# Reading an interface one change at a time: a minibinder against a family I36 peptidase inhibitor

The target was a peptidase inhibitor family I36 protein from Actinomadura; the sequence shown may be one domain of it.

Target: MKAAVLTVAMAASAAVLGTGPAASAAQACPANSICGWSGTHFTGMMRSFPAGAGCVNSPLALRSVANTFPGGVGVQATAHVYAGSGCGGRLLAVVRPGDRVPVLSAPGTSVLLTV

The binder was a 94-residue minibinder.

Starting design: QKVLPVEFEFKSEEEAKKGFEEAKKIISSYPSFKIVDEQTFYKPDGKPEFVLQVKDKKGNSFVFEFPAGSEESFTPEEIEENLKKAIEKAEKNQ

Here is the predicted structure of the unmutated complex.
């Protein structure tokens, strides 16, 4: 009998935090990080997002996203990128460990961060 | 209002697609739920993940995820049971 992985996160309207330092142009995403960029193909300004932080509004309109956590056994840090604030609107990407999304179909406004 | 990602497992693209179609049928049988979007995302290895975005009347948002490439596959019975559990959990936490 298999159980699906269920995560409950509040759709926060928290005025939170793009986290991590602002960076100009093409900063590489550090290991074990979830990163979003204002440009496509991992260009422009970059922010990191804390794994497991729940729903956060991005300070950038995201055009690309990467997850540099390794896959494997244990906690699976994942990001769901949404077009609306508060993790509302259309889902744009599911970014699992090792995934890279060089072009989002629309600007990403919020990110749900689960483990 | 809650955001609830729910992930299933499937060995192959064919099984994942069948599970995705079964889940759509089950969810459509609940009048308080609305499928608001269906998408396919591709993992770096090229394997698909089928996704349903679903809302209930109370404002909870569900993301049901049907990725291919796992070691085991959920059966139709397991899919239905887990959908019901997710629905119940959302209702209890309102």
């Amino acid at each position: 009998m298999k159980a699906a992985v269920l995560t409950v996160a509040m759709a926060a309207s928290a005025a939170v935090l793009g986290t991590g330092p602002a960076a100009s142009a093409a900063q590489a995403c550090p290991a074990n990080s979830i990163c979003g960029w204002s440009g496509t193909h991992f260009t422009g300004m970059m922010r990191s997002f804390p794994a497991g932080a729940g729903c956060v509004n991005s300070p950038l309109a995201l055009r690309s996203v990467a997850n540099t956590f390794p896959g494997g056994v244990g906690v699976q840090a994942t990001a769901h990128v949404y077009a609306g604030s508060g993790c509302g609107g259309r889902l744009l990407a599911v970014v699992r460990p090792g995934d890279r999304v060089p072009v989002l179909s629309a600007p990403g406004t919020s990110v749900l961060l689960t483990v | 209002q809650k955001v609830l990602p729910v992930e299933f497992e499937f060995k192959s693209e064919e099984e994942a697609k069948k599970g995705f179609e079964e889940a759509k049928k089950i969810i459509s049988s609940y009048p308080s739920f609305k499928i608001v979007d269906e998408q396919t995302f591709y993992k770096p290895d090229g394997k698909p993940e089928f996704v349903l975005q679903v809302k209930d009347k109370k404002g909870n948002s569900f993301v049901f995820e049907f990725p291919a490439g796992s070691e085991e596959s959920f059966t139709p019975e397991e899919i239905e049971e887990n959908l019901k559990k997710a629905i119940e959990k959302a209702e209890k936490n309102q």

Everything below, structures and outcomes alike, was computed; nothing was measured at the bench.

In the starting model, the binder's first strand lay along a target strand. Binder Val3, Pro5 and Glu7 paired backbone to backbone with target Ala9, Thr7 and Val5, while binder Lys2 and Leu4 sat against target Leu6, Val8 and Met10. Binder strands two to four met target Arg90, Leu91 and Arg96, largely through acidic and polar side chains. A loop and the second helix covered the start of the target, around Met1 to Ala4. This design was the first baseline, and each mutant was compared with the best design so far.

## 1. F8S and E72D

This mutant was predicted to bind much more weakly, so the baseline stayed. In the baseline, the loop residue Phe8 rested on target Ala4, and Glu72, in another loop, formed a salt bridge with target Lys2. Neither Ser8 nor Asp72 kept a steady contact. The binder also shifted, losing the Val3 pairing with target Ala9. Asp keeps the charge of Glu but is shorter, which may be why it lost Lys2.

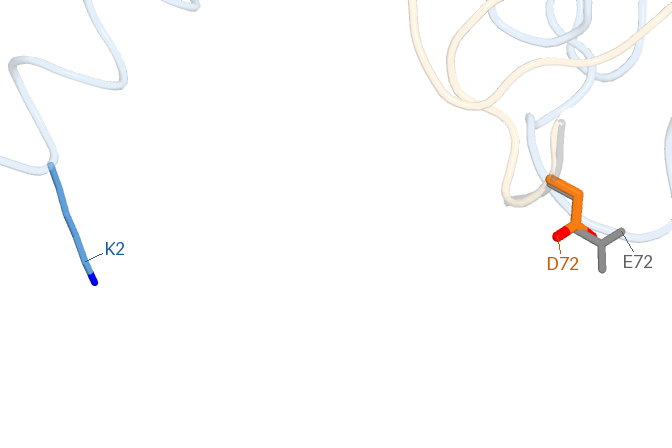
Close-up of E72D, with the old side chain gray, the new one orange and target residue Lys2 blue. The close-ups each come from a single predicted structure, whose polar contacts are dashed; the text counts only contacts that most of the models share.

## 2. Q53R and S73T

Predicted affinity was far lower, and the baseline was kept. Gln53, on the third strand, had used its side chain to hydrogen-bond to the backbone of target Gly89 and Leu91, beside Arg90. Ser73, in a loop, had offered its own backbone to target Lys2. The mutant had no clear placement, so its new contacts can't be read. Arg53 probably put a second positive charge near target Arg90.

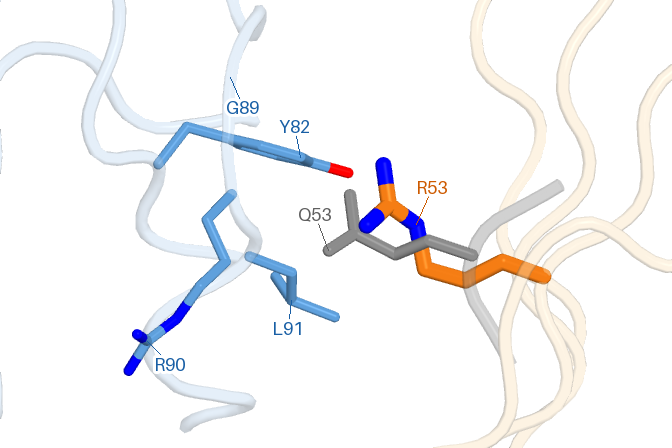
Close-up of Q53R, with target residues Tyr82, Gly89, Arg90 and Leu91.

## 3. P44V and E49S

The predicted effect was strongly negative, and the baseline did not change. Pro44, in a loop, had touched target Asp99, while Glu49 on the third strand had formed a salt bridge with target Arg96. The model could not settle on a position for this mutant. Ser carries no charge, so the loss of that salt bridge is a likely contributor, though P44V may have mattered too.

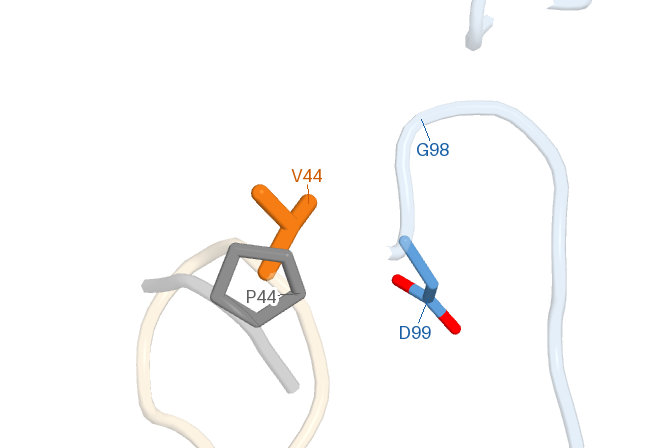
Close-up of P44V, with target residues Gly98 and Asp99.

## 4. Q53M and A86G

Again the mutant was predicted to bind much more weakly, leaving the baseline in place. Position 53 lost its Gln, and with it the side chain that had bonded to the backbone of target Gly89 and Leu91. Ala86, on the second helix, had made only marginal contact with target Leu6. No reliable placement emerged. Met is close to Gln in size but cannot form those hydrogen bonds, which may explain part of the drop.

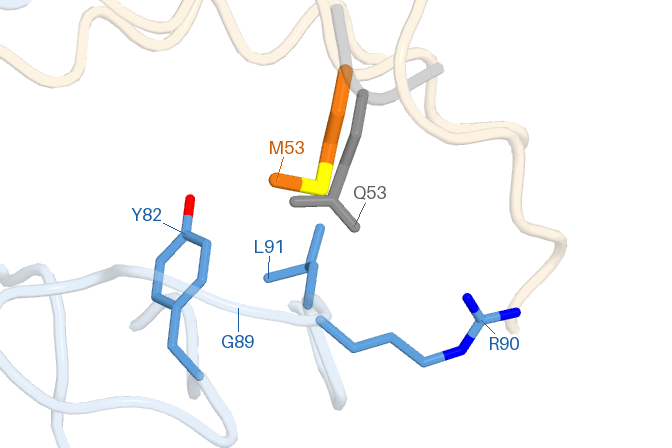
Close-up of Q53M, with target residues Tyr82, Gly89, Arg90 and Leu91.

## 5. E65M and E78A

Predicted affinity was lower, plainly though not drastically, and the baseline held. Glu65, on the fourth strand, had hydrogen-bonded to target His80 and paired with target Arg96; Met65 still covered His80 and gained Val94. Glu78, on the second helix, had gripped target Lys2 by charge and hydrogen bond, but Ala78 held nothing steadily. The binder shifted as well. The loss of two negative charges facing basic residues probably hurt.

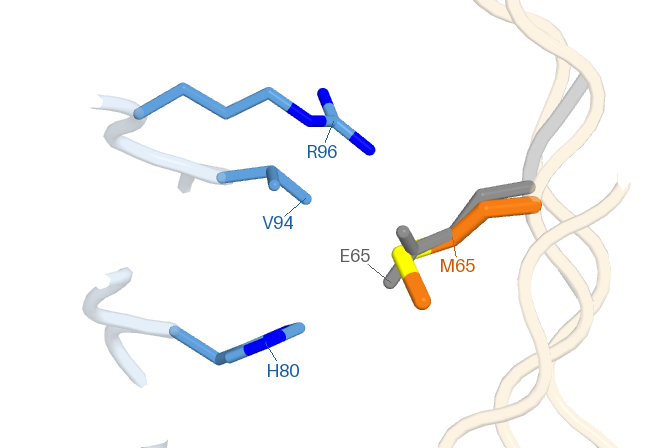
Close-up of E65M, with target residues His80, Val94 and Arg96.

## 6. P5N and Q39V

This mutant's predicted effect was heavily negative, so the baseline carried on. Pro5 had paired with the backbone of target Thr7 and nestled against His80 and Leu112. Gln39, on the second strand, had hydrogen-bonded through its side chain to the backbone of target Leu91. The prediction gave no trustworthy arrangement. Val has no side-chain group for that hydrogen bond, a plausible cost, but the share due to P5N is unknown.

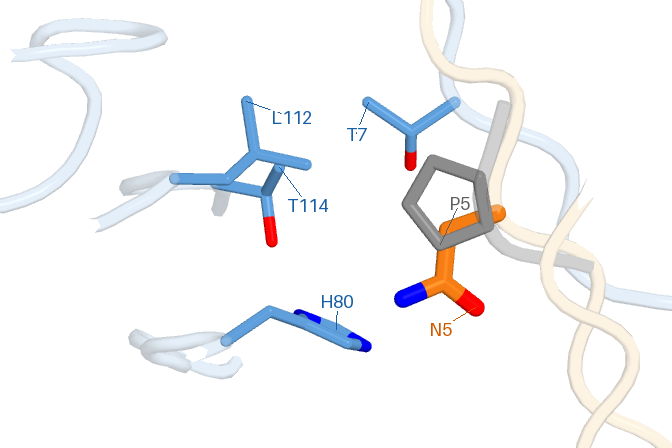
Close-up of P5N, laid onto the earlier design's pose, with target residues Thr7, His80, Leu112 and Thr114.

## 7. E7K and E49S

Binding was predicted to be much weaker, and the baseline remained. Glu7, at the end of the first strand, and Glu49 had both formed salt bridges with target Arg96. The mutant's position was too uncertain to interpret. Lys7 would set positive against positive, and Ser49 would offer no compensating charge, so repulsion near Arg96 is a reasonable inference.

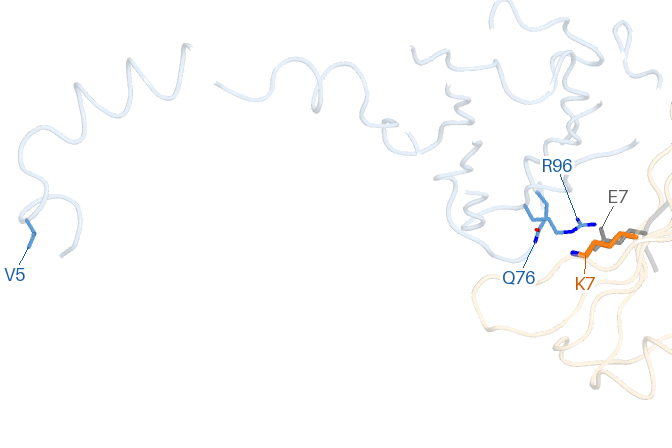
Close-up of E7K, with target residues Val5, Gln76 and Arg96.

## 8. Q1F and E78W

Predicted affinity fell a long way, and the baseline was retained. Gln1 had paired through its backbone with target Ala11, and Glu78 had held target Lys2 while also touching Met1. No dependable placement was found. Trp is large and uncharged, so it could not replace the salt bridge to Lys2; how much Q1F added cannot be told.

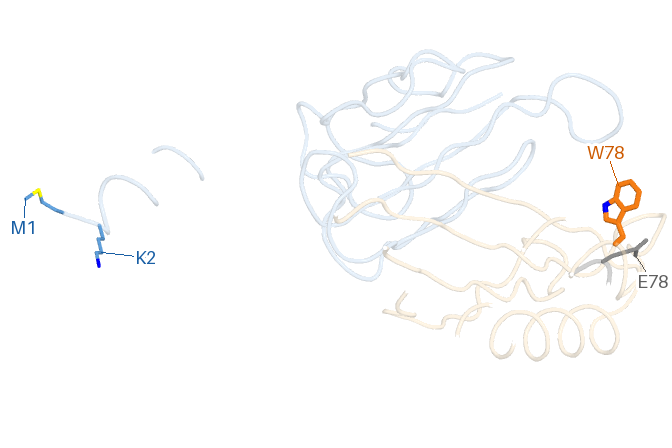
Close-up of E78W, with target residues Met1 and Lys2.

## 9. E7D and Q39V

The mutant was predicted to bind far more weakly, and the baseline was not replaced. Asp7 kept the negative charge that had faced target Arg96, while Val39 gave up the side-chain hydrogen bond to the backbone of target Leu91. The model left the binding position unresolved. Asp is shorter than Glu and may have reached Arg96 less well, but Q39V could equally account for the result.

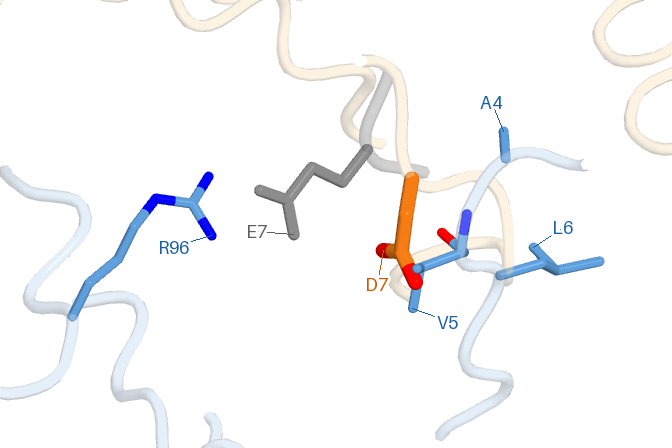
Close-up of E7D, laid onto the earlier design's pose, with target residues Ala4, Val5, Leu6 and Arg96.

## 10. L4V and D45N

Here predicted affinity was higher, and this mutant became the new baseline. Val4, on the first strand, kept the contacts Leu4 had made with target Leu6 and Val8. Position 45, in a loop, had no steady target contact before or after. Elsewhere, the salt bridge from binder Glu72 to target Lys2 was lost. The contacts do not explain the gain; they show only that a smaller hydrophobic side chain still suited position 4.

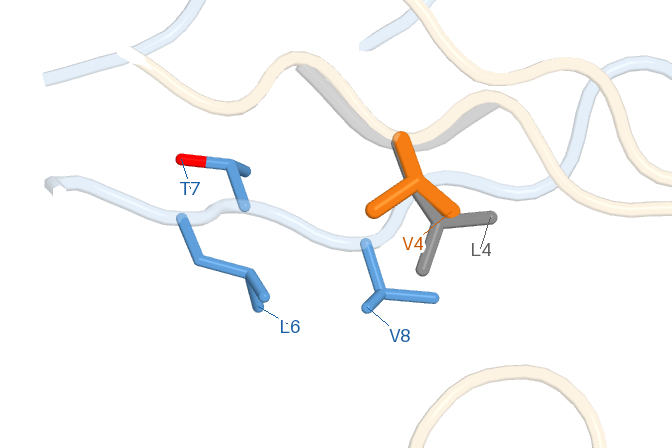
Close-up of L4V, with target residues Leu6, Thr7 and Val8.

## 11. E7V and E49K

The predicted effect was sharply negative against the new baseline, which stayed. Both acids facing target Arg96 were gone: Val7 was neutral and Lys49 positive. The mutant had no convincing placement. Swapping attraction for likely repulsion at Arg96 fits the result, though the two changes were not separated.

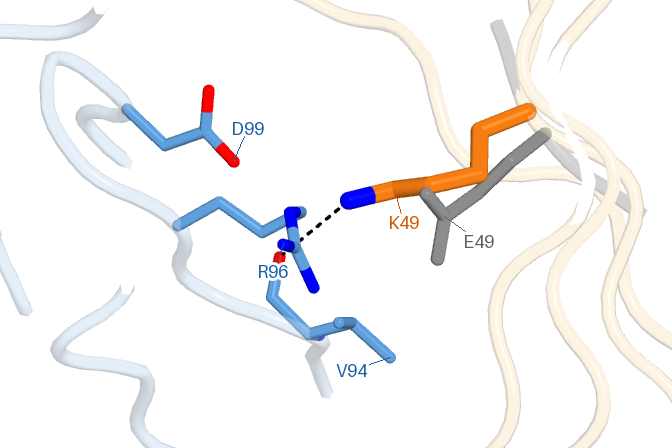
Close-up of E49K, with target residues Val94, Arg96 and Asp99.

## 12. K2L and F41L

This mutant was predicted to bind more tightly and took over as the baseline. Leu2 kept the contacts of binder Lys2 with target Val8 and Met10. Leu41, on the second strand, still met target Leu91 and Leu92 but gave up the Ala93 and Val94 contacts of Phe41. Binder Val63 gained target Tyr82, and binder Lys43 no longer sat close to like-charged Arg96. A hydrophobic Leu probably suits Val8 and Met10 better than a charged Lys does.

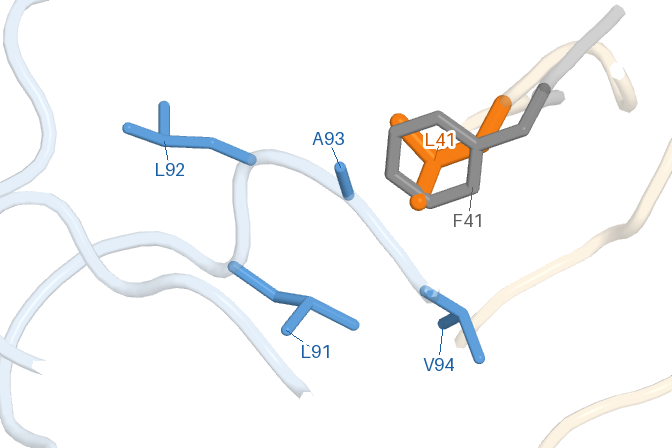
Close-up of F41L, with target residues Leu91, Leu92, Ala93 and Val94.

## 13. V4N and S73W

Predicted affinity was much lower, so the baseline went forward unchanged. Val4 had sat against target Leu6 and Val8, and Ser73 had hydrogen-bonded through its backbone to target Lys2; neither replacement held a steady contact. The backbone pairings of Gln1 and Val3 with target Ala11 and Ala9 disappeared too. Polar Asn was probably a poor match for the hydrophobic Leu6 and Val8.

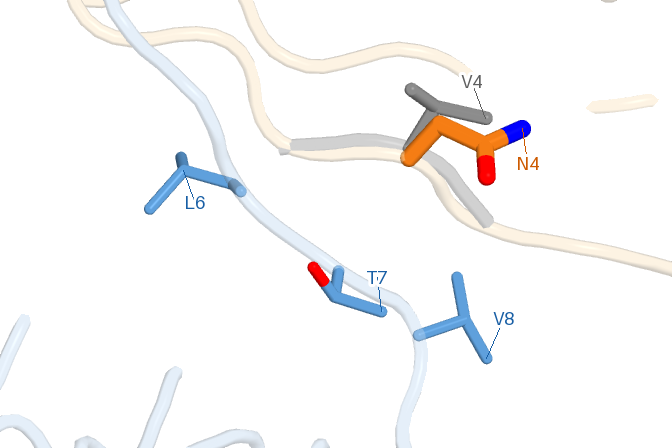
Close-up of V4N, with target residues Leu6, Thr7 and Val8.

## 14. Q1F and A86P

The mutant was predicted to bind much more weakly, and the baseline stood. Phe1 only grazed target Gly86, and the Gln1 pairing with target Ala11 was gone. Pro86 made no steady contact where Ala86 had made a slight one with target Leu6. Binder Val4 and Val6 also lost Leu6. The contacts do not show which change did the damage.

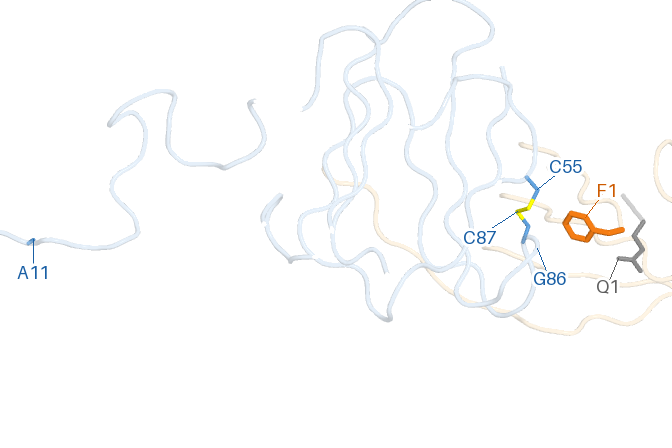
Close-up of Q1F, with target residues Ala11, Cys55, Gly86 and Cys87.

## 15. D37A and S73N

A plainly negative effect was predicted, and the baseline was kept. Asp37, on the second strand, had formed a salt bridge with target Arg90, which Ala37 hardly met. Asn73 preserved the backbone hydrogen bond to target Lys2. Binder Gln53 also lost its contact with Arg90. The missing negative charge at position 37 is the likelier cause, though not an isolated one.

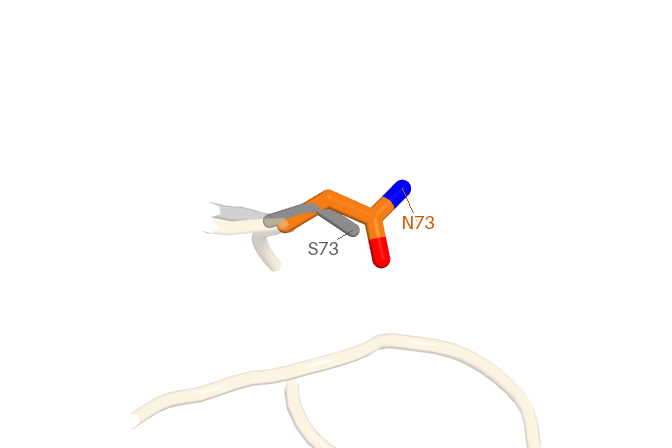
Close-up of S73N; no target residue is close enough to be drawn.

## 16. K43R and K89E

This mutant was predicted to bind more weakly, and the baseline was unchanged. Lys43, on the second strand, had scarcely met target Arg96, whereas Arg43 brought a like charge close to it. On the second helix, Lys89 had touched target Leu6 and Val8; Glu89 kept only Leu6. Repulsion at Arg96 may have contributed, but the changes came together.

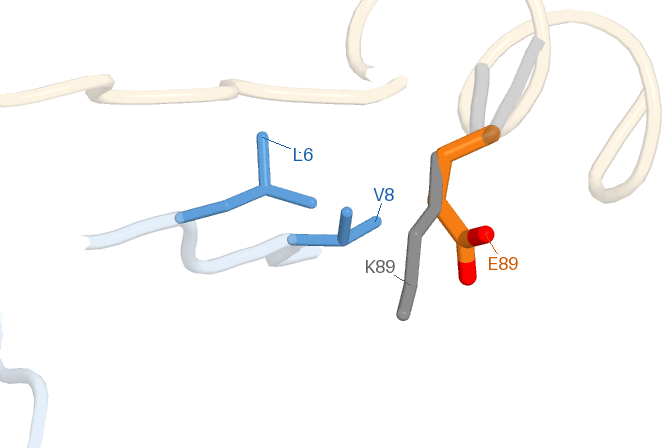
Close-up of K89E, with target residues Leu6 and Val8.

## The best design

The overall best was the mutant from section 12, carrying K2L, L4V, F41L and D45N. It was predicted to bind far more tightly than the starting design, with a confident modelled interface.

Final design: QLVVPVEFEFKSEEEAKKGFEEAKKIISSYPSFKIVDEQTLYKPNGKPEFVLQVKDKKGNSFVFEFPAGSEESFTPEEIEENLKKAIEKAEKNQ

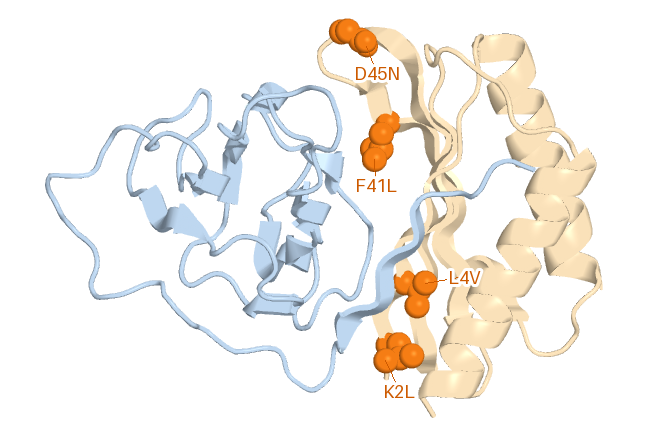
The whole final complex, target pale blue and binder pale orange, with the side chains that differ from the start as orange spheres.

## What this target wants from a binder

The predictions favor a first strand that pairs with the target backbone from Val5 to Ala11 and places compact hydrophobic side chains at binder positions 2 and 4, against target Leu6, Val8 and Met10. Asn at position 4 fared badly, though alongside S73W.

Around target Arg96, they favor Glu at binder positions 7, 49 and 65. Every replacement tried there accompanied a loss, but always with a second change. Even Asp at position 7 did not rescue its mutant, so length may matter as well as charge. Added positive charge near Arg96 is best avoided.

Near target Arg90, Asp37 supplies a matching charge, while Gln39 and Gln53 need side chains that can hydrogen-bond to the target backbone; Val at 39, and Arg or Met at 53, all came with large losses. At the target's start, Glu78 suits Lys2, and neither Ala nor Trp replaced it well. Gln1 is also best left alone, since both mutants with Phe there did poorly. Because changes came in pairs, these are leanings to test singly, not settled rules.